Designing a minibinder against a pilus assembly protein

The target is a pilus assembly transmembrane protein from the Rhizobium/Agrobacterium group.

Target sequence: MTPSFSAKMPRPNAPETIDLEFAVENALAIAEDIDGPDVFVTADGPKIVLSGWLATEEEIDRAGKIAATICGIARVDNQIVRG

Starting binder: SNLSREELIEAIRRLFAESIREIERKSGKRELIESMRRQMPIILRKAERSPASIDISKVRRMLRRRVARA

In silico complex, binder last:
């Protein structure tokens, strides 16, 4: 039994943030309830930043939930503005 | 468009500056202007990292929509 961890320990919940950017972009593109030509997804360090404009608060919340489902709520920085 | 990274960044900066000036003349909506100033550096960082991921025509249409609604 090995209660201590080896010095070489991978970080199991740290996939490439660029891969997460792509996954979130694709998920938003296929979401039928989001009209998102003015939305951007940007990897910024450990965070995935959602930015741009959506017409309704419902769409903004939906975009955030889609991103959180893919990359975890702690990684999502939802900066989309109603407009 | 086949803009270089530097040309794309400059084009984005110009488009934002022009759009902000137009909104200031039309309505002066401070919340919209502030949102654009917050959005610009995020979009520029994406352009620096991955210029191919940014379509300048999309940015132009996006900004024209904001000006039209100002």
């Amino acid at each position: 039994m090995t209660p201590s961890f080896s010095a070489k320990m991978p970080r199991p919940n740290a996939p490439e943030t660029i891969d997460l950017e792509f996954a979130v972009e694709n998920a938003l593109a296929i979401a039928e309830d989001i009209d998102g030509p003015d939305v951007f997804v940007t990897a910024d360090g450990p965070k995935i930043v959602l930015s741009g404009w959506l017409a309704t608060e419902e769409e903004i919340d939906r975009a955030g939930k889609i991103a959180a489902t893919i990359c975890g709520i702690a990684r999502v920085d939802n900066q989309i503005v109603r407009g | 468009s086949n803009l270089s990274r530097e040309e794309l960044i400059e084009a984005i900066r110009r488009l934002f500056a022009e759009s902000i000036r137009e909104i200031e003349r039309k309505s002066g909506k401070r919340e919209l202007i502030e949102s654009m100033r917050r959005q610009m550096p995020i979009i520029l960082r994406k352009a620096e990292r991955s210029p191919a991921s940014i379509d300048i025509s999309k940015v132009r249409r996006m900004l024209r929509r904001r000006v039209a609604r100002a």

Every structure and binding effect described here is a computational prediction, with no laboratory measurement behind it.

1. What does I54E do in a loop of the starting binder, our first parent sequence? The modelled interaction gets weaker. Ile54 rests against the target's Phe40, whereas glutamate finds no lasting partner, probably because a charged group suits an aromatic face poorly. The binder's Lys46 also loses its salt bridge to target Glu25 and its hydrogen bond to the backbone of target Val41.

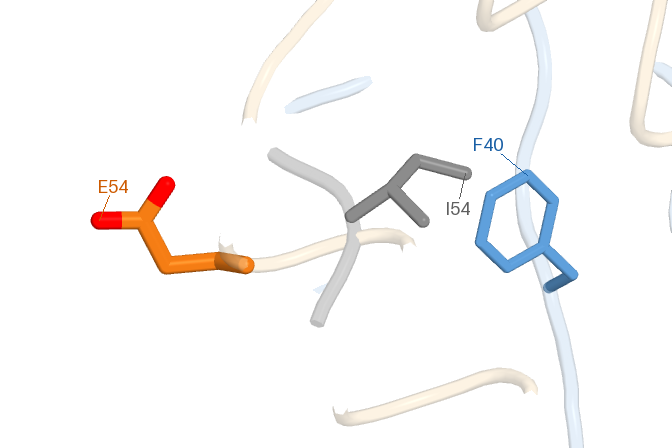
I54E beside target Phe40, with the old side chain gray, the new one orange and the target in blue. Throughout, dashed lines are the polar contacts of just the one model drawn; the text counts only contacts that most of the models share.

2. How does a mutant with I42M in helix 2 and K58P and R65D in helix 3 fare? Its modelled interaction is much weaker. Methionine keeps isoleucine's contacts with target Val49 and Gln79 but loses Thr42 and Ser51. Pro58 lets go of target Val39 and Phe40, and Asp65 forfeits the salt bridge to target Asp38. Proline may also disturb the helix, though no single mutation can be blamed.

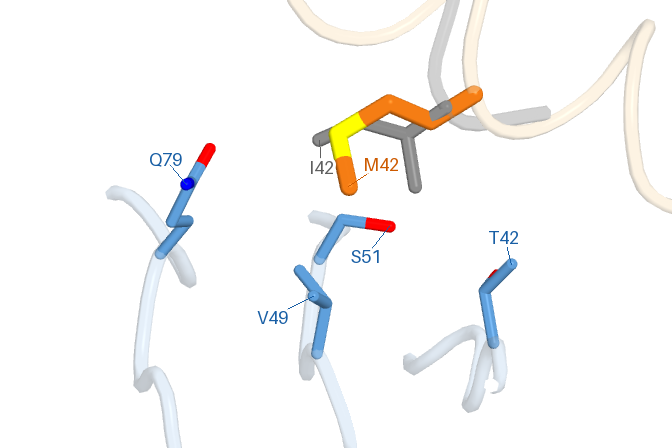
I42M with target Thr42, Val49, Ser51 and Gln79.

3. What about R66L, in helix 3? This weakens the modelled interaction. Arg66 both lies against target Trp53 and pairs with target Asp38. Leucine keeps the tryptophan contact and reaches target Gly83, but cannot form a salt bridge, which suggests that the charge is worth more here than extra nonpolar contact.

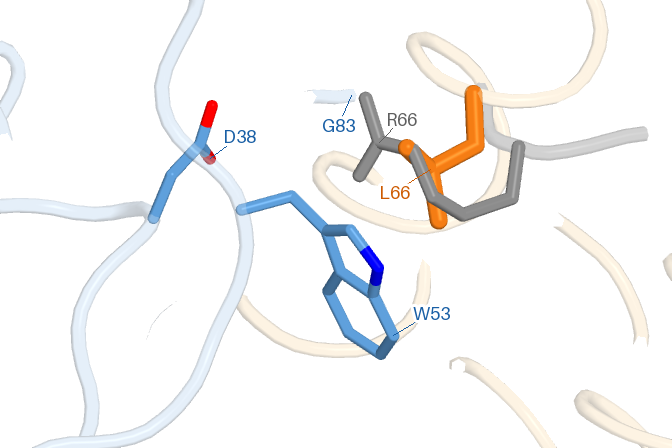
R66L with target Asp38, Trp53 and Gly83.

4. What if R66L comes with Q39N and I43A in helix 2? The modelled interaction is again weaker than that of the parent sequence. Asn39 still hydrogen-bonds to target Ser51 and the Gly52 backbone, but no longer to the Gln79 backbone. Ala43 stays against target Phe40, and Leu66 again lacks the salt bridge. The whole binder also shifts, making the separate effects hard to read.

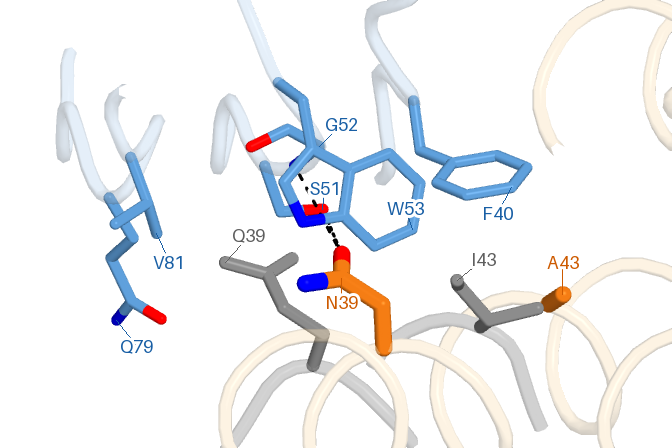
Q39N and I43A with target Phe40, Ser51, Gly52, Trp53, Gln79 and Val81.

5. How does the loop take an aromatic ring, as in I54Y? The modelled interaction hardly changes, and the parent sequence stays. Tyrosine only grazes target Phe40, but the binder's Arg49 gains contact with target Ile18 and a salt bridge to Glu21. Those gains may offset the loss of isoleucine's packing.

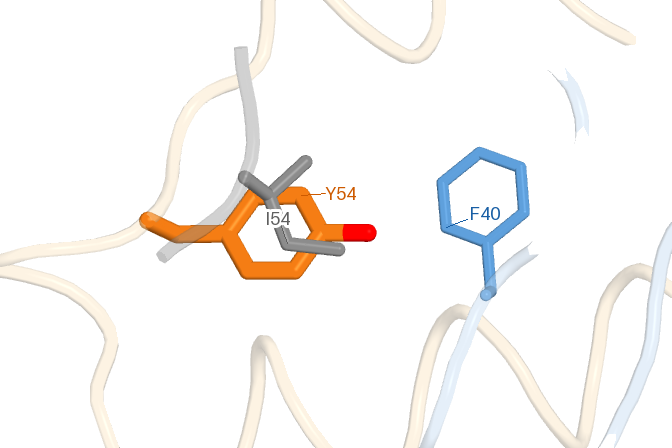
I54Y beside target Phe40.

6. What follows from Q39M, in helix 2? The modelled interaction holds about level, and the mutation is not kept. Glutamine's hydrogen bonds to target Ser51 and the backbone of Gly52 and Gln79 disappear, while methionine settles against target Phe40, Ser51, Gly52 and Trp53. Packing by a long, flexible side chain can apparently stand in for those bonds.

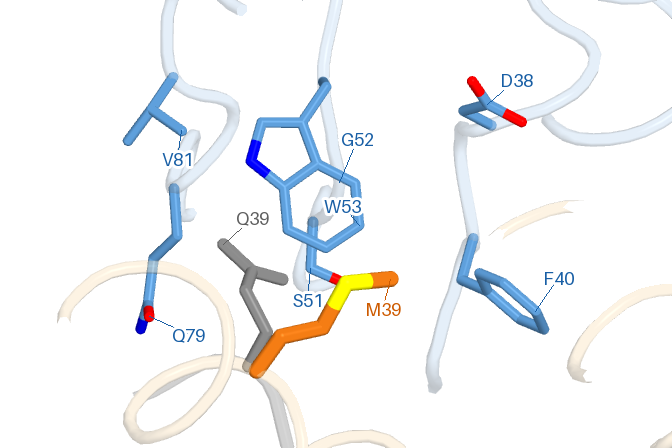
Q39M amid target residues including Phe40, Ser51, Gly52, Trp53 and Gln79.

7. What happens when helix 3 takes K58R and M62E together? The modelled interaction weakens sharply. Arg58 keeps lysine's contacts and adds a hydrogen bond to the backbone of target Pro37. Glu62, however, gives up methionine's packing against target Phe40 and Trp53 and brings negative charge close to Asp38, which loses its salt bridge with the binder's Arg66. M62E is the likelier cause, although it is not tested alone.

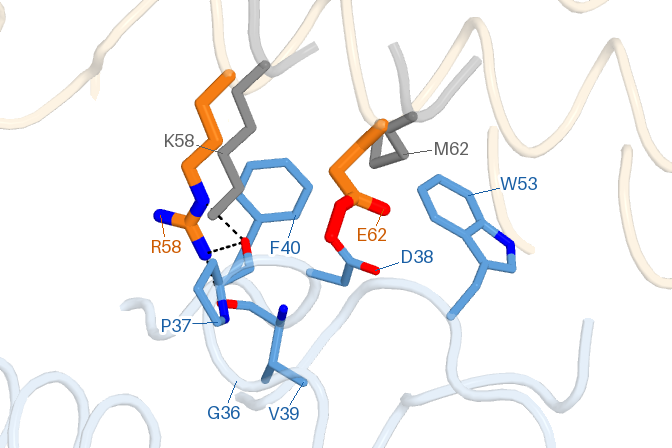
K58R and M62E with the target's Gly36 to Phe40 stretch and Trp53.

8. Where do M36L in helix 2 and S50R in the loop lead? The modelled interaction gets stronger, and this mutant becomes the parent sequence. Leu36 sits against target Trp53, as methionine does. Ser50 has no stable partner, but arginine reaches target Glu21 and forms a salt bridge. That pairing is a plausible source of the gain, though leucine may contribute too.

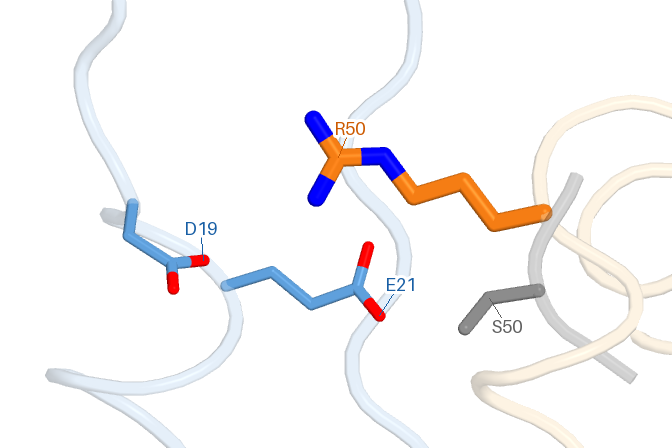
S50R with target Asp19 and Glu21.

9. How does this parent sequence respond to L36A, I54F and V59S? The result is a far weaker modelled interaction. Ala36 scarcely reaches target Trp53, Ser59 in helix 3 only brushes target Phe40, and Phe54 has no consistent contact despite its size. Thinning the nonpolar cover over both target rings probably outweighs the new contacts that binder Arg49 makes with target Ile18 and Glu21.

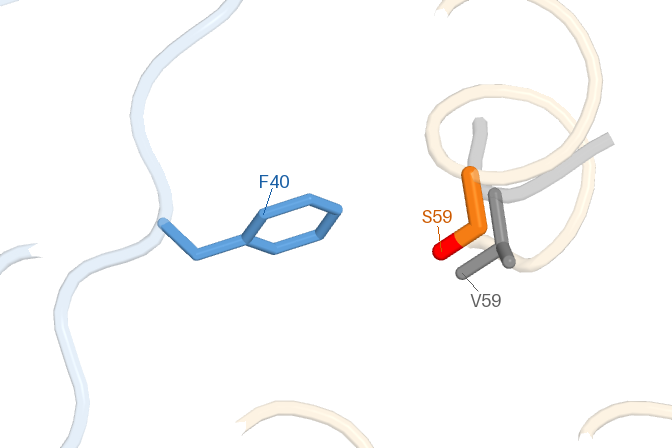
V59S beside target Phe40.

10. What comes of I43L, in helix 2? It strengthens the modelled interaction and is carried forward. Both isomers lie against target Phe40, and the binder's Ile54, Lys58 and Val59 actually lose their packing on that ring, so the contacts do not explain the gain. Leucine's greater preference for helices is one possible reason.

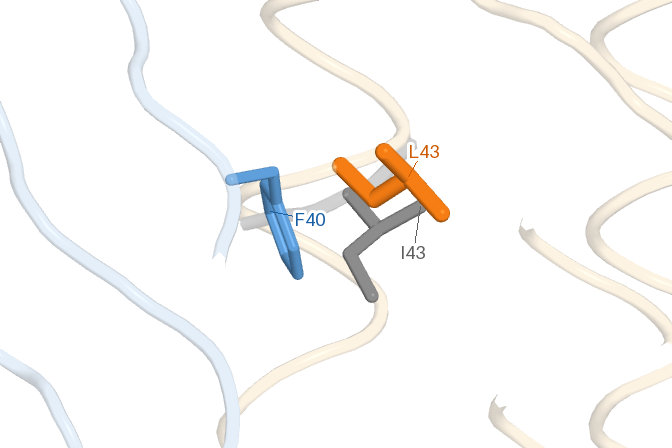
I43L beside target Phe40.

11. What if K46E reverses a charge in helix 2? The modelled interaction becomes much weaker. Lys46 forms salt bridges with target Glu21 and Glu25 and hydrogen-bonds to the Val41 backbone. Glutamate replaces these with a hydrogen bond to target Thr42, suggesting that this acidic part of the target needs a positive partner.

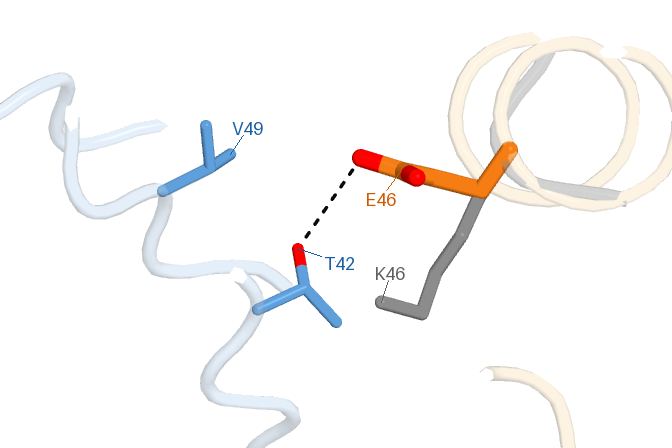
K46E with target Thr42 and Val49, the old binder laid onto the new pose.

12. And how does R65S, in helix 3, turn out? It leaves the modelled interaction weaker. Arg65 lies along target Pro37 and Asp38 and pairs with the aspartate, which the short, neutral serine hardly reaches. The binder's Lys58 and Val59 regain contact with target Phe40, but that apparently does not make up the difference.

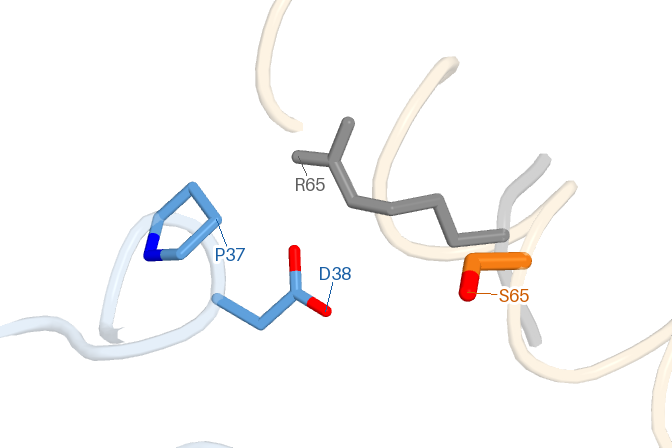
R65S with target Pro37 and Asp38.

13. What is the effect of combining R50H with R66P? The modelled interaction loses a great deal of strength. His50 still touches target Ile18 and Pro66 still touches target Trp53, but their salt bridges to target Glu21 and Asp38, respectively, are gone. Histidine is mostly uncharged at neutral pH and proline tends to break helices, so both charge and backbone shape may be involved.

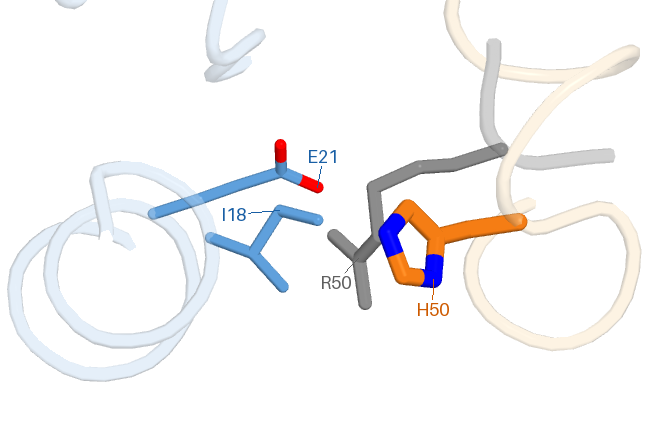
R50H with target Ile18 and Glu21.

14. What do M40E in helix 2 and A52R and I54L in the loop do together? They give a stronger modelled interaction, and all three enter the parent sequence. Binder positions 40 and 52 have no persistent target contact before or after. Leu54 restores the loop's packing against target Phe40, binder Lys58 returns to that ring, and binder Ser53 gains a hydrogen bond to target Glu21. A better seated loop could explain the result, but the mutations cannot be credited separately.

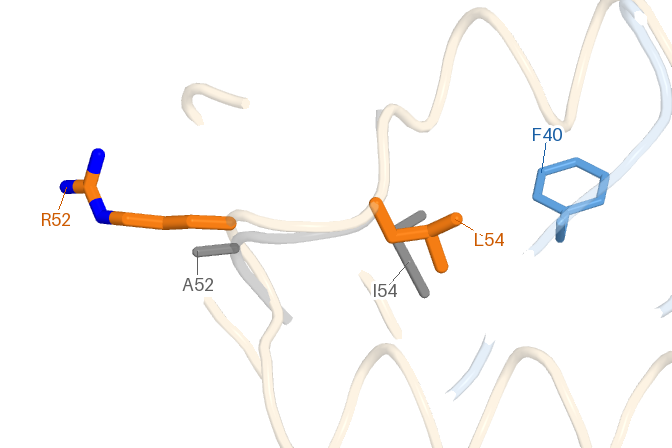
I54L and A52R with target Phe40.

15. How does the end of helix 3 handle R66Y and R69Y? The modelled interaction is greatly weakened. In the parent sequence, Arg66 engages target Asp38 and Trp53, while Arg69 just skims target Gly83. The mutant cannot be placed reliably on the target, so its contacts are unknown. Losing the charge at position 66 may contribute, as it seems to with R66L.

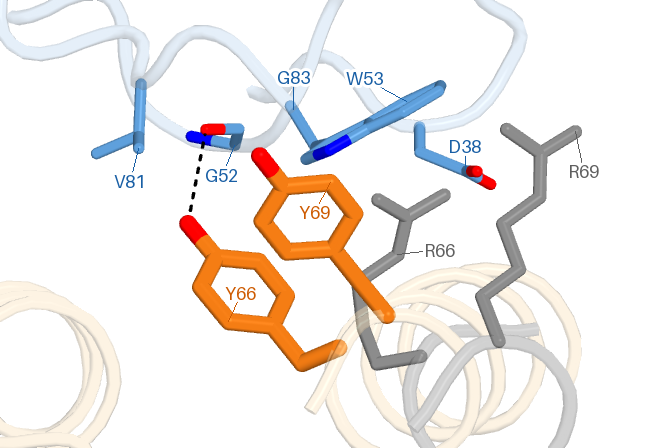
R66Y and R69Y with target Asp38, Gly52, Trp53, Val81 and Gly83.

16. What does R38K bring to helix 2? The modelled interaction is essentially unchanged, so the parent sequence stands. The binder's Arg38 makes only glancing contact with target Gln79, and lysine makes none that lasts. There seems to be little at stake in this swap at the interface's edge.

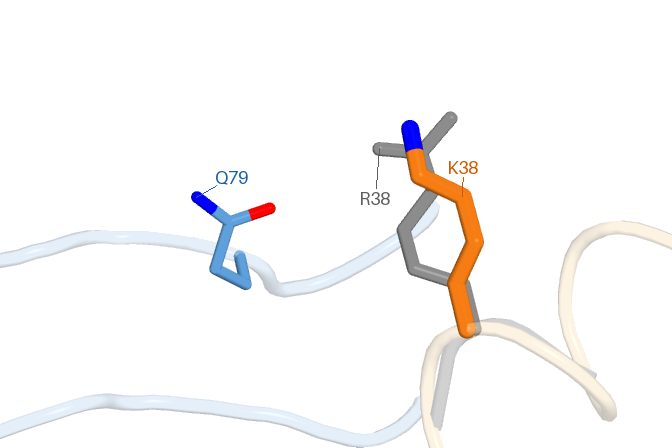
R38K beside target Gln79.

17. What happens with R45F, R50E and K58Y at once? The modelled interaction stays about as strong, and the mutant is not adopted. Phe45 loses the salt bridge to target Asp44 but rests against it and Thr42. Glu50 puts a like charge near target Glu21. Tyr58 leaves target Phe40 but hydrogen-bonds to the backbone of Pro37 as well as Val39. Gains may be balancing losses, so neither lost salt bridge looks indispensable in this setting.

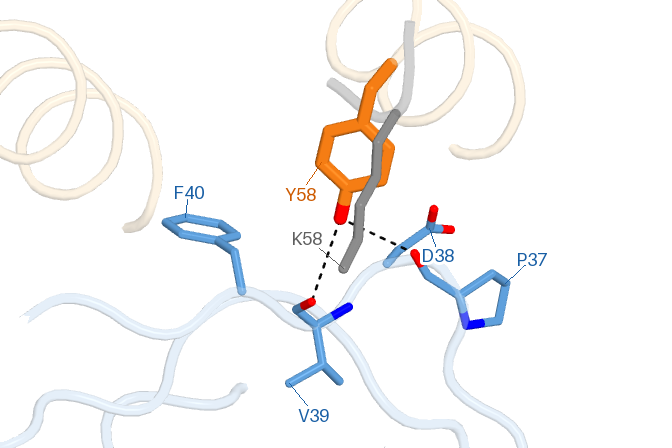
K58Y with target Pro37, Asp38, Val39 and Phe40.

The best design overall is mutant 14, which carries M36L, M40E, I43L, S50R, A52R and I54L. Its modelled interaction is much stronger than the starting binder's, and its interface is predicted with confidence.

Final binder: SNLSREELIEAIRRLFAESIREIERKSGKRELIESLRRQEPILLRKAERRPRSLDISKVRRMLRRRVARA

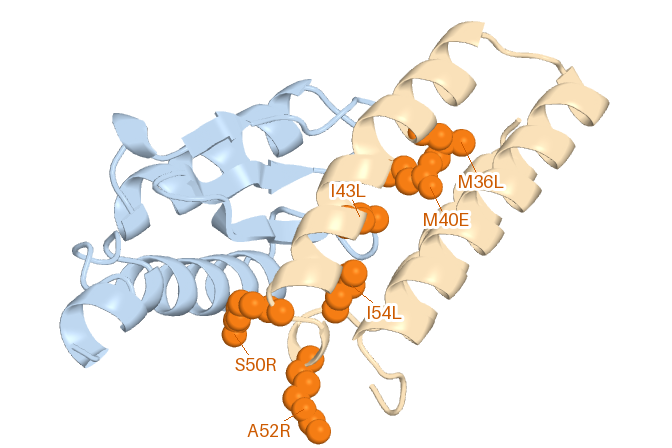
The final complex, with the target pale blue, the binder pale orange and the side chains that differ from the start as orange spheres.

What, then, does this target want from a binder? The predictions favor nonpolar cover for its Phe40 and Trp53. The binder's Leu43, Leu54 and Val59 meet the first ring, Leu36 meets the second, and Met62 spans both. Nearby, binder Ile42 lies across target Thr42, Val49, Ser51 and Gln79, and binder position 39 accepts either glutamine's hydrogen bonds or methionine's packing.

Around that core, the predictions favor long, positive side chains facing the target's acids. The clearest cases are binder Lys46, opposite target Glu21 and Glu25, and binder Arg65 and Arg66, opposite target Asp38. The binder's Arg45 and Arg49 also pair with target Asp44, and its Arg50 with target Glu21, though the evidence that these are needed is thinner.

The predictions argue against glutamate at binder positions 46 and 54, and against removing the charge at 65 or 66. Less directly, since these come only in combined mutants, they also discourage an acid at 62, small side chains at 36 and 59, and proline in helix 3.